# A nanobody against a peptidase A2 domain-containing protein

The target is a peptidase A2 domain-containing protein from Candidatus Blackburnbacteria.

Target sequence: MNFPYLVLPGGSLTPRPLLPVTYKYKDYTTKDVLALVDSGADYSFASLRMALELGIKLKGKKQIPIRGFSGSVTECFPEQLFIRIAGREVLTTIYFGGPLTHEFIPIIGQETFFDKAKITFERYKQAFSVEWRNKPSKRK

Starting nanobody, numbered sequentially rather than by an antibody scheme: QVQLQESGGGLVQAGGSLRLSCVASGRIDSNYIMVWFRQAPGKERKFVAAIWKSDIDYAESVKGRFTISRDNAKNTVHLQMNSLKPEDTAVYYCHSLNLETLDDYWGKGTQVTVSS

Predicted starting complex, target first:
């Protein structure tokens, strides 16, 4: 599947590899949310606002300190949930944390999506492609 | 330990305004995220708005129409609802989350009904 690089409204003019992703937790499914496909991220991240929207209960969860580029540390709360990305549903651990701001773009990192697909970035064409490594799962 | 009480709900015509209040009976400090949720009949509870310190976020469906604010002196959170639509009809719940303890608390809700 082939995708264009996109420019986020109200942000940087730099086009980025963004995909529409839905997040499903129990009986809740989000609308499509543009997430950054980030080969430089070890994990997938989303805002505390999304955790609240999904109804994720944080009591009793282990907080995981995540160090950002500046050396800042953010406490994150991991949760497993299904995401729908590039035409498939994948069980993924998302690390929820960071500021509550609506400006935070979710990140799709190495751990799950990049394990299951060949991703080719052609920034000079402002395009990228996703080739799934295996047959589609019979799971939704 | 926090108890939450919502007020300010009622019946209003489409295009009208309402101001909801949520008063906390316990200590609310900078460790608390204060949140408004709503639940329409037969639907799941949905996020509306949240405030933590100076950080504020809104559901896309209410952006530009609703404003969340916090009065620390009164231990109160407000939701100013303008340009109300029939789709905004729901029970509105106040929710608090302590980021240090991860305890969360819910109010009993206040009914908002928007007639066309």
């Amino acid at each position: 599947m082939n995708f264009p690089y996109l420019v986020l409204p109200g942000g940087s003019l730099t086009p980025r590899p963004l995909l529409p992703v839905t997040y499903k937790y129990k009986d809740y499914t989000t609308k499509d949310v543009l997430a950054l496909v980030d080969s430089g991220a070890d994990y997938s991240f989303a805002s505390l606002r999304m955790a609240l929207e999904l109804g994720i209960k944080l009591k009793g969860k282990k907080q995981i300190p995540i160090r950002g580029f500046s050396g800042s540390v953010t406490e994150c709360f991991p949760e497993q949930l299904f995401i729908r990305i590039a035409g498939r549903e994948v069980l993924t651990t998302i690390y929820f944390g960071g500021p509550l701001t609506h400006e935070f773009i979710p990140i799709i990192g190495q751990e799950t999506f990049f394990d299951k697909a060949k991703i080719t970035f052609e920034r000079y064409k402002q395009a990228f492609s996703v080739e799934w490594r295996n047959k589609p799962s019979k799971r939704k | 330990q926090v108890q939450l009480q919502e007020s300010g709900g009622g019946l209003v015509q489409a295009g009208g305004s309402l101001r909801l209040s949520c008063v906390a009976s316990g200590r609310i400090d900078s460790n608390y995220i204060m949140v408004w949720f709503r639940q329409a009949p037969g639907k799941e509870r949905k996020f509306v708005a949240a405030i933590w310190k100076s950080d504020i976020d809104y559901a896309e469906s209410v952006k530009g129409r609703f404003t969340i604010s916090r009065d620390n002196a009164k231990n109160t959170v407000h939701l100013q609802m303008n340009s109300l639509k029939p789709e905004d009809t729901a029970v509105y719940y106040c929710h608090s989350l302590n980021l240090e303890t991860l305890d969360d608390y819910w109010g009993k809700g206040t009914q908002v009904t928007v007639s066309s």

All structures and outcomes here are computed rather than measured, and real binding may differ.

## CDR2 and CDR3 at the target's loops

Where Y58→S and D104→N are made together, the binder's predicted affinity falls steeply. In the parent, the backbone of binder Y58 hydrogen-bonds to target R49, and binder D104 forms a salt bridge with target K57. Serine keeps the backbone but drops the ring, while asparagine removes the charge. The mutant has no reliable modelled pose, and either substitution could be responsible.

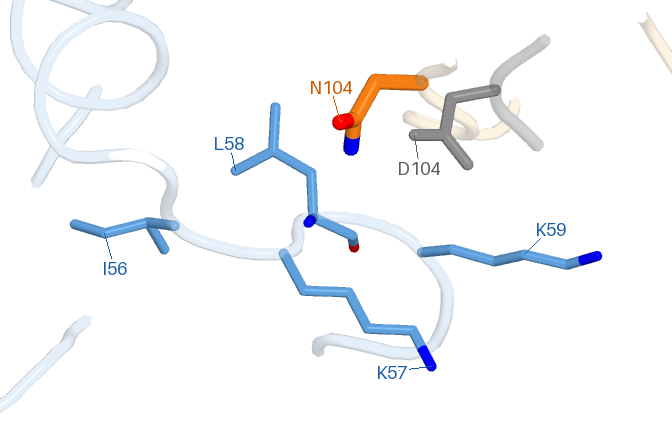
Binder D104→N near target K57, L58 and K59, with the old side chain gray, the new one orange and target residues blue. Here and below, any dashes link polar atoms that lie close in one sampled model; the text follows the consensus of the predictions, so the two can differ.

Following A50→T and I51→K, the binder is predicted to bind more strongly. Binder A50 lies against target L100, whereas the larger threonine meets target T101. Binder I51 only grazes target L100, and the lysine finds no lasting partner.

The whole pose shifts. Binder D55 leaves target L100, and the framework engages target E53 through packing from F37, a salt bridge from K46 and a backbone hydrogen bond from F47. This new seating may explain the gain, though neither substitution can be credited alone. The mutant becomes the parent.

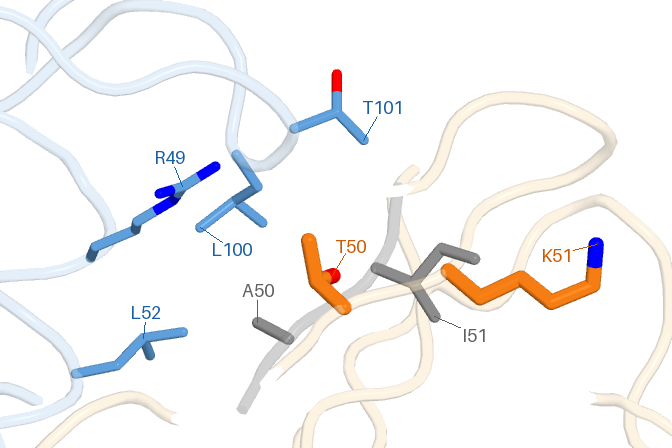
Binder A50→T and I51→K, with target R49, L52, L100 and T101.

The D55→G and L102→I substitutions greatly reduce predicted affinity. Binder D55 rests on target T101, and binder L102 sits against target L58, K59 and F77. Glycine removes a side chain and loosens the backbone, while isoleucine branches closer to the backbone than leucine does. Either could disturb the fit, but the mutant cannot be placed with confidence.

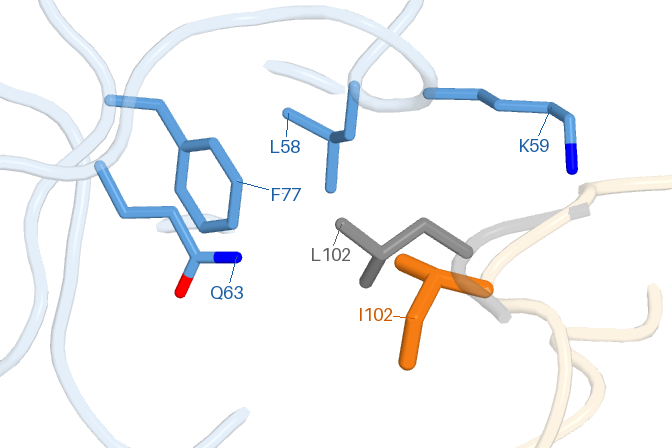
Binder L102→I, overlaid on the parent's pose, with target L58, K59, Q63 and F77.

## CDR2 beside target R49 and T101

Following D55→T and D57→G, the target is expected to be bound far worse than by the parent. Binder D57 touches target R49 and T101 and forms a salt bridge with the arginine, which glycine cannot do. The threonine takes another negative charge from the same loop. No dependable pose emerges, so lost charge is only a plausible explanation.

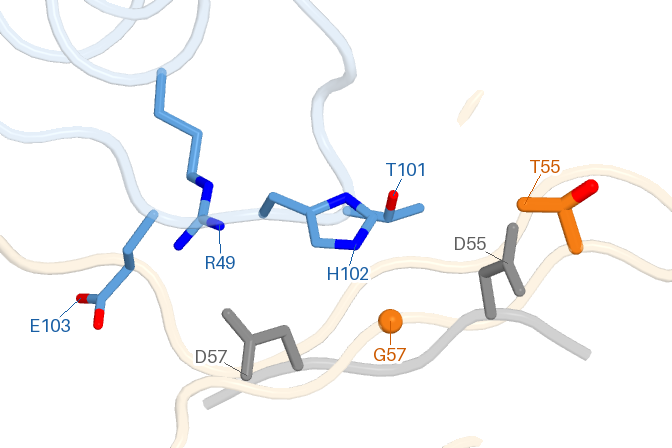
Binder D57→G and D55→T, with target R49, T101, H102 and E103.

The D57→F mutant binds the target far worse in the prediction. Phenylalanine puts a bulky, uncharged ring where the binder's carboxylate pairs with target R49, and the model settles on no clear binding position. As the only substitution, it ties the loss to position 57, probably through the missing salt bridge, the added bulk or both.

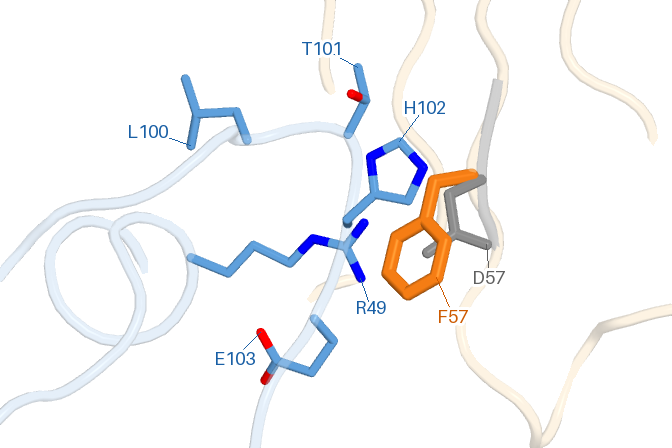
Binder D57→F, laid onto the parent's pose, with target R49 and L100 through E103.

Where D55→E and D104→V are made, computed affinity drops sharply. Glutamate keeps the charge of binder D55 but lengthens the side chain that rests on target T101. Valine cannot reproduce the salt bridge between binder D104 and target K57. The resulting pose is too uncertain to show which matters more.

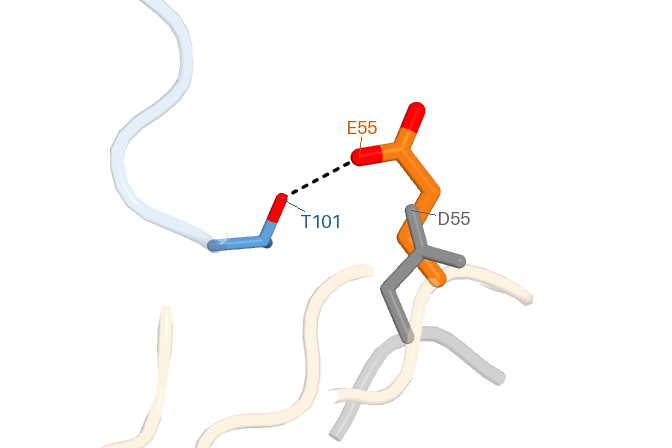
Binder D55→E beside target T101.

Following D55→S and D57→L, the binder is expected to bind much more weakly. Serine shortens the side chain facing target T101. Leucine is branched like aspartate but has no charge to offer target R49. The model again fails to place the binder reliably, which fits a need for acidic side chains here without separating the two positions.

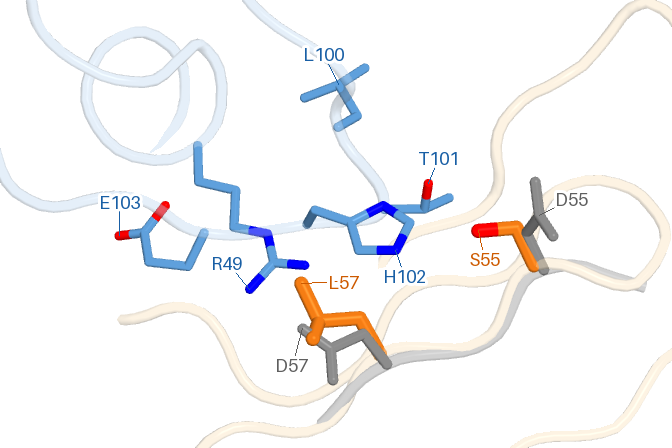
Binder D57→L and D55→S, superimposed on the parent's pose, with target R49 and L100 through E103.

## The patches around target F77 and L52

The L102→Y substitution enhances predicted affinity. Binder L102 contacts target L58, K59 and F77, and the tyrosine keeps the contacts with L58 and F77. An aromatic ring suits these nonpolar neighbours and may cover them more fully, although it gains no new partner that would explain the improvement. Y102 is carried forward.

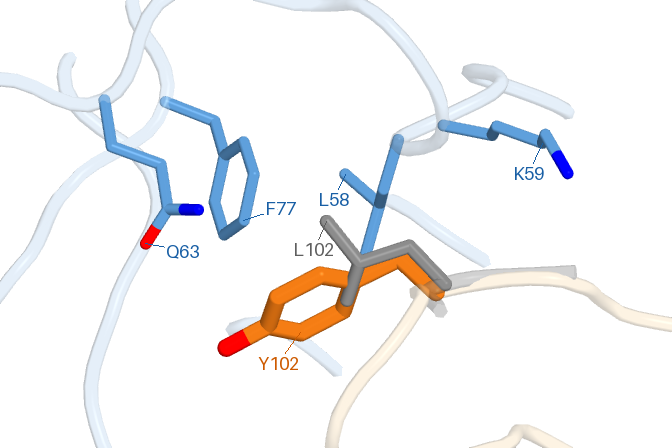
Binder L102→Y, with target L58, K59, Q63 and F77.

Following Y58→F and H95→F, the target is predicted to be bound better than by the parent. Binder position 58 has no persistent target contact in this pose, with or without its hydroxyl. Binder H95 packs against target L52, on a helix, and the phenylalanine does the same. A nonpolar ring is a more natural partner for leucine than polar histidine is, which makes F95 the likelier contributor, though it is not tested alone. Both substitutions join the parent.

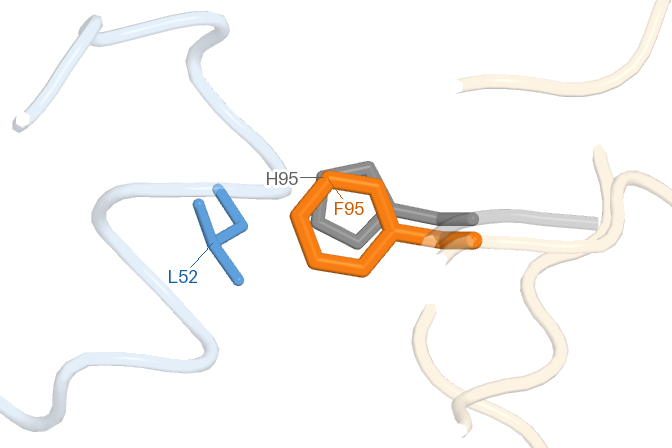
Binder H95→F beside target L52.

The Y102→L mutant binds the target about as well as the parent in the model. In this background, tyrosine and leucine both lie against target L58, K59 and F77. The earlier advantage of tyrosine does not reappear, so the patch seems to accept either large hydrophobic side chain. The parent keeps Y102.

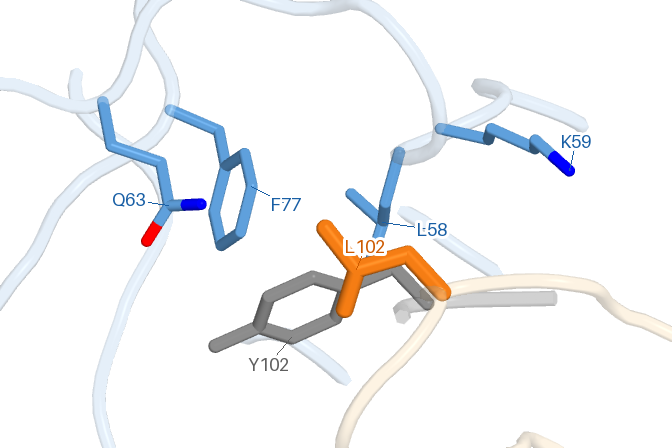
Binder Y102→L, with target L58, K59, Q63 and F77.

Where D55→N and F95→L are made, predicted affinity declines. Binder N55 still rests on target T101, but the smaller L95 hardly reaches target L52. Other contacts rearrange: binder W52 meets target T101, binder L97 meets target L100, and binder D104 hydrogen-bonds to the backbone of target L58. Meanwhile, binder Y102 leaves target L58, and binder D103 loses its salt bridge with target K59. Thinner packing on target L52 may contribute to the decline, but so may the charge removed at binder position 55.

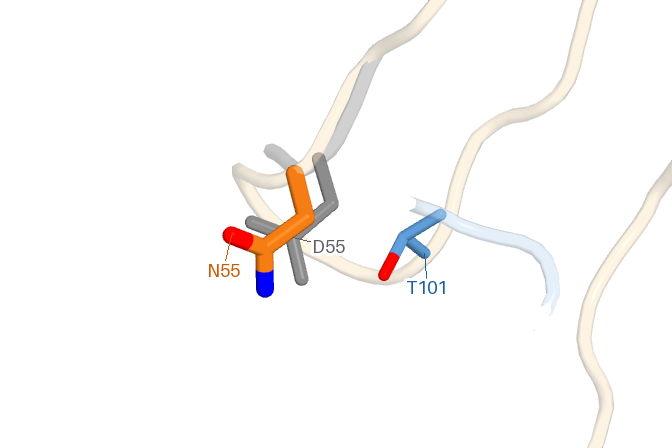
Binder D55→N beside target T101.

## The contacts with target R49 and K57

Following D57→F and D104→Q, the binder is predicted to bind far more weakly. These substitutions remove the acidic partners of target R49 and K57, and the mutant has no trustworthy pose. D57→F is already very costly alone in an earlier parent, so this result says little about the glutamine.

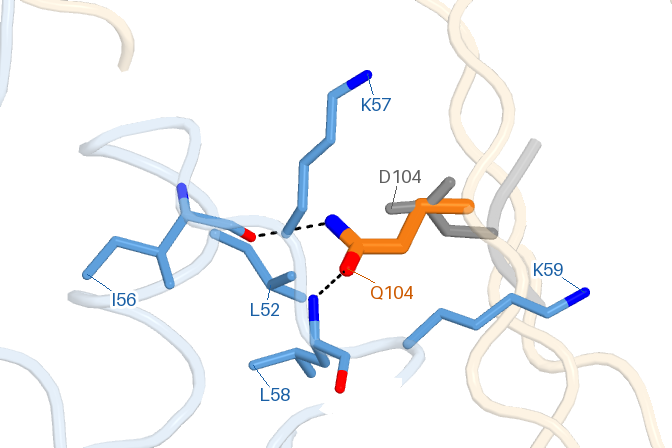
Binder D104→Q, with target L52 and I56 through K59.

The D57→F substitution, made alone in the current parent, greatly reduces computed affinity. This time the mutant has a pose to inspect. Binder F57 lies against target T101, and the salt bridge with target R49 is gone. Binder D55 loses its contact with target T101 and binder K46 its packing on target E53, while binder Y102 gains a contact with target Q63. The new packing apparently cannot replace the charge pair and the other lost contacts.

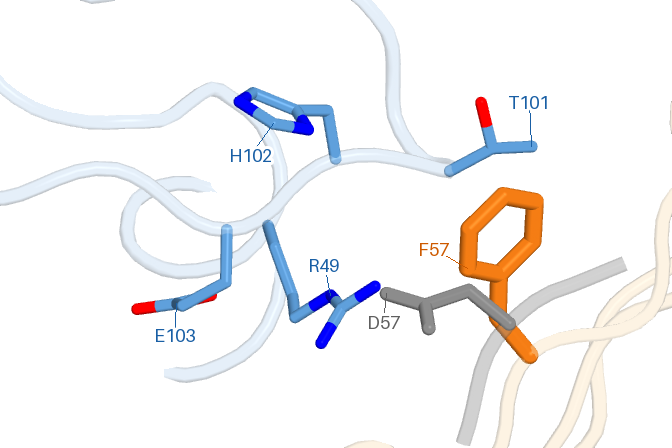
Binder D57→F, with target R49, T101, H102 and E103.

Following V35→I and D57→F, the target is expected to be bound worse than by the parent. Binder V35, in CDR1, has no regular target contact, and the larger isoleucine just brushes target L52. Binder F57 again trades the salt bridge with target R49 for packing on target T101. The loss is milder than with D57→F alone, so I35 may compensate in part, though its faint contact hardly explains how.

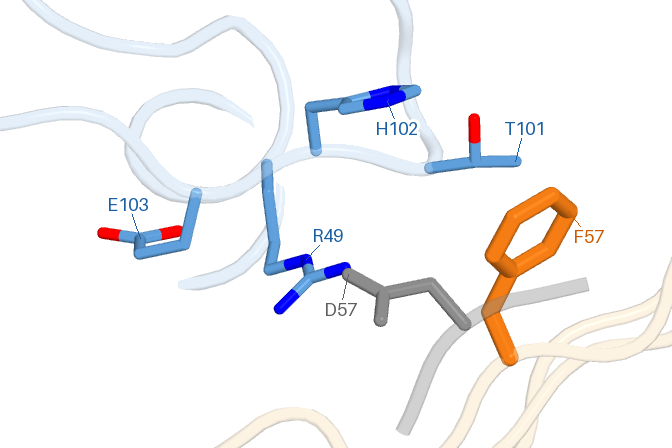
Binder D57→F in the mutant that also carries V35→I, with target R49, T101, H102 and E103.

The mutant with Y102→L and D104→Q is predicted to bind about as well as the parent. Binder L102 keeps the contacts with target L58, K59 and F77. Binder Q104 gives up the packing and salt bridge with target K57 and instead hydrogen-bonds to the backbone of target L58, which binder L97 now also touches. Since Y102→L is neutral alone, the salt bridge appears replaceable here, perhaps because these new contacts offset it. Neither substitution is kept.

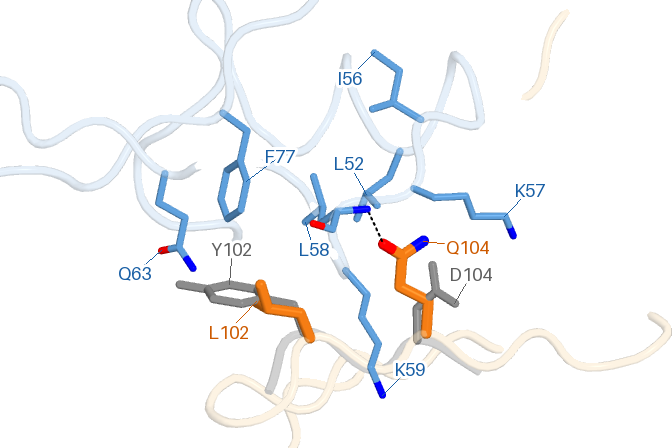
Binder Y102→L and D104→Q, with target L52, K57, L58, K59 and F77.

Where D57→F and Y102→L are made, expected affinity falls a long way. The parent's salt bridge with target R49 cannot form, and the pose is too uncertain to tell whether binder L102 still reaches target L58, K59 and F77. The single mutants point to F57 as the probable cause.

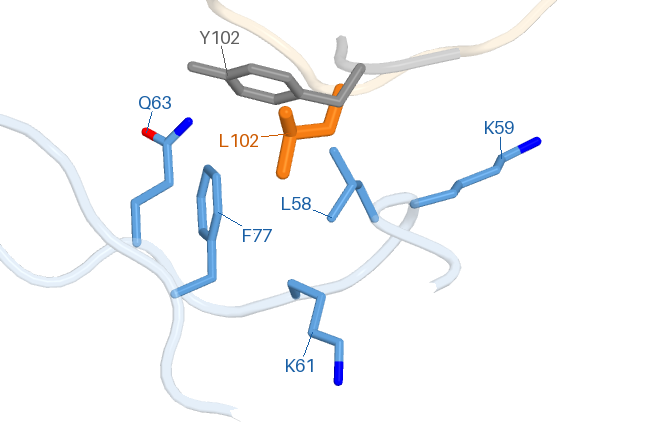
Binder Y102→L in the mutant that also carries D57→F, with target L58, K59, K61, Q63 and F77.

Following D57→V and Y102→L, the binder is predicted to bind more weakly. Binder L102 preserves the packing on target L58, K59 and F77, while binder V57 touches target T101 and has no salt bridge with target R49. Valine costs less than phenylalanine in the same background, suggesting that bulk adds to the penalty for losing the charge. The parent stays unchanged.

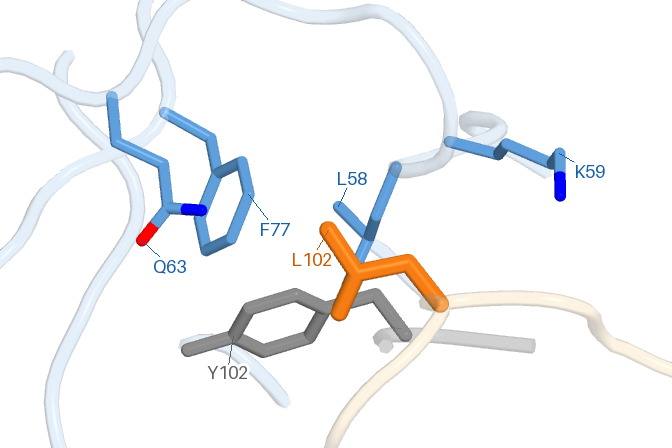
Binder Y102→L in the mutant that also carries D57→V, with target L58, K59, Q63 and F77.

## The interface as a whole

The best design carries A50→T, I51→K, Y58→F, H95→F and L102→Y. It has a confidently modelled interface and is predicted to bind far better than the starting nanobody.

Final sequence: QVQLQESGGGLVQAGGSLRLSCVASGRIDSNYIMVWFRQAPGKERKFVATKWKSDIDFAESVKGRFTISRDNAKNTVHLQMNSLKPEDTAVYYCFSLNLETYDDYWGKGTQVTVSS

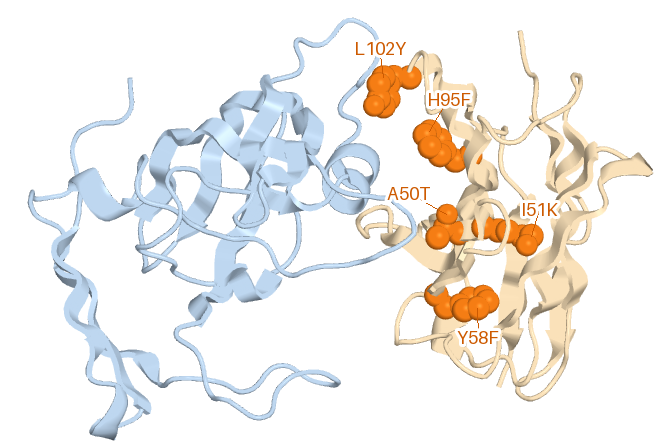
The whole final complex, with the target pale blue, the binder pale orange and side chains that differ from the start as orange spheres.

Above all, the predictions favor an aspartate at binder position 57, facing target R49. Every mutant that replaces it fares worse, even when the new side chain packs on target T101. Binder T50 and D55 already contact that threonine. Keeping D55 is the cautious choice, since every mutant that changes it loses ground, although each also carries another substitution.

On the target's helix, the predictions favor nonpolar packing against L52, supplied by binder F37 and F95, and a positive partner for E53, supplied by binder K46. That salt bridge appears with the T50 and K51 pair, which is best kept together. Binder I33 adds packing against target L100.

The patch of target L58, K59 and F77 suits a large hydrophobic side chain at binder position 102, either tyrosine or leucine. Binder D103 and D104 complement target K59 and K57, though glutamine can serve at 104 alongside L102. The predictions argue against uncharged side chains at binder position 57, phenylalanine in particular, and less firmly against shrinking F95 or stripping the acidic residues from CDR2 together.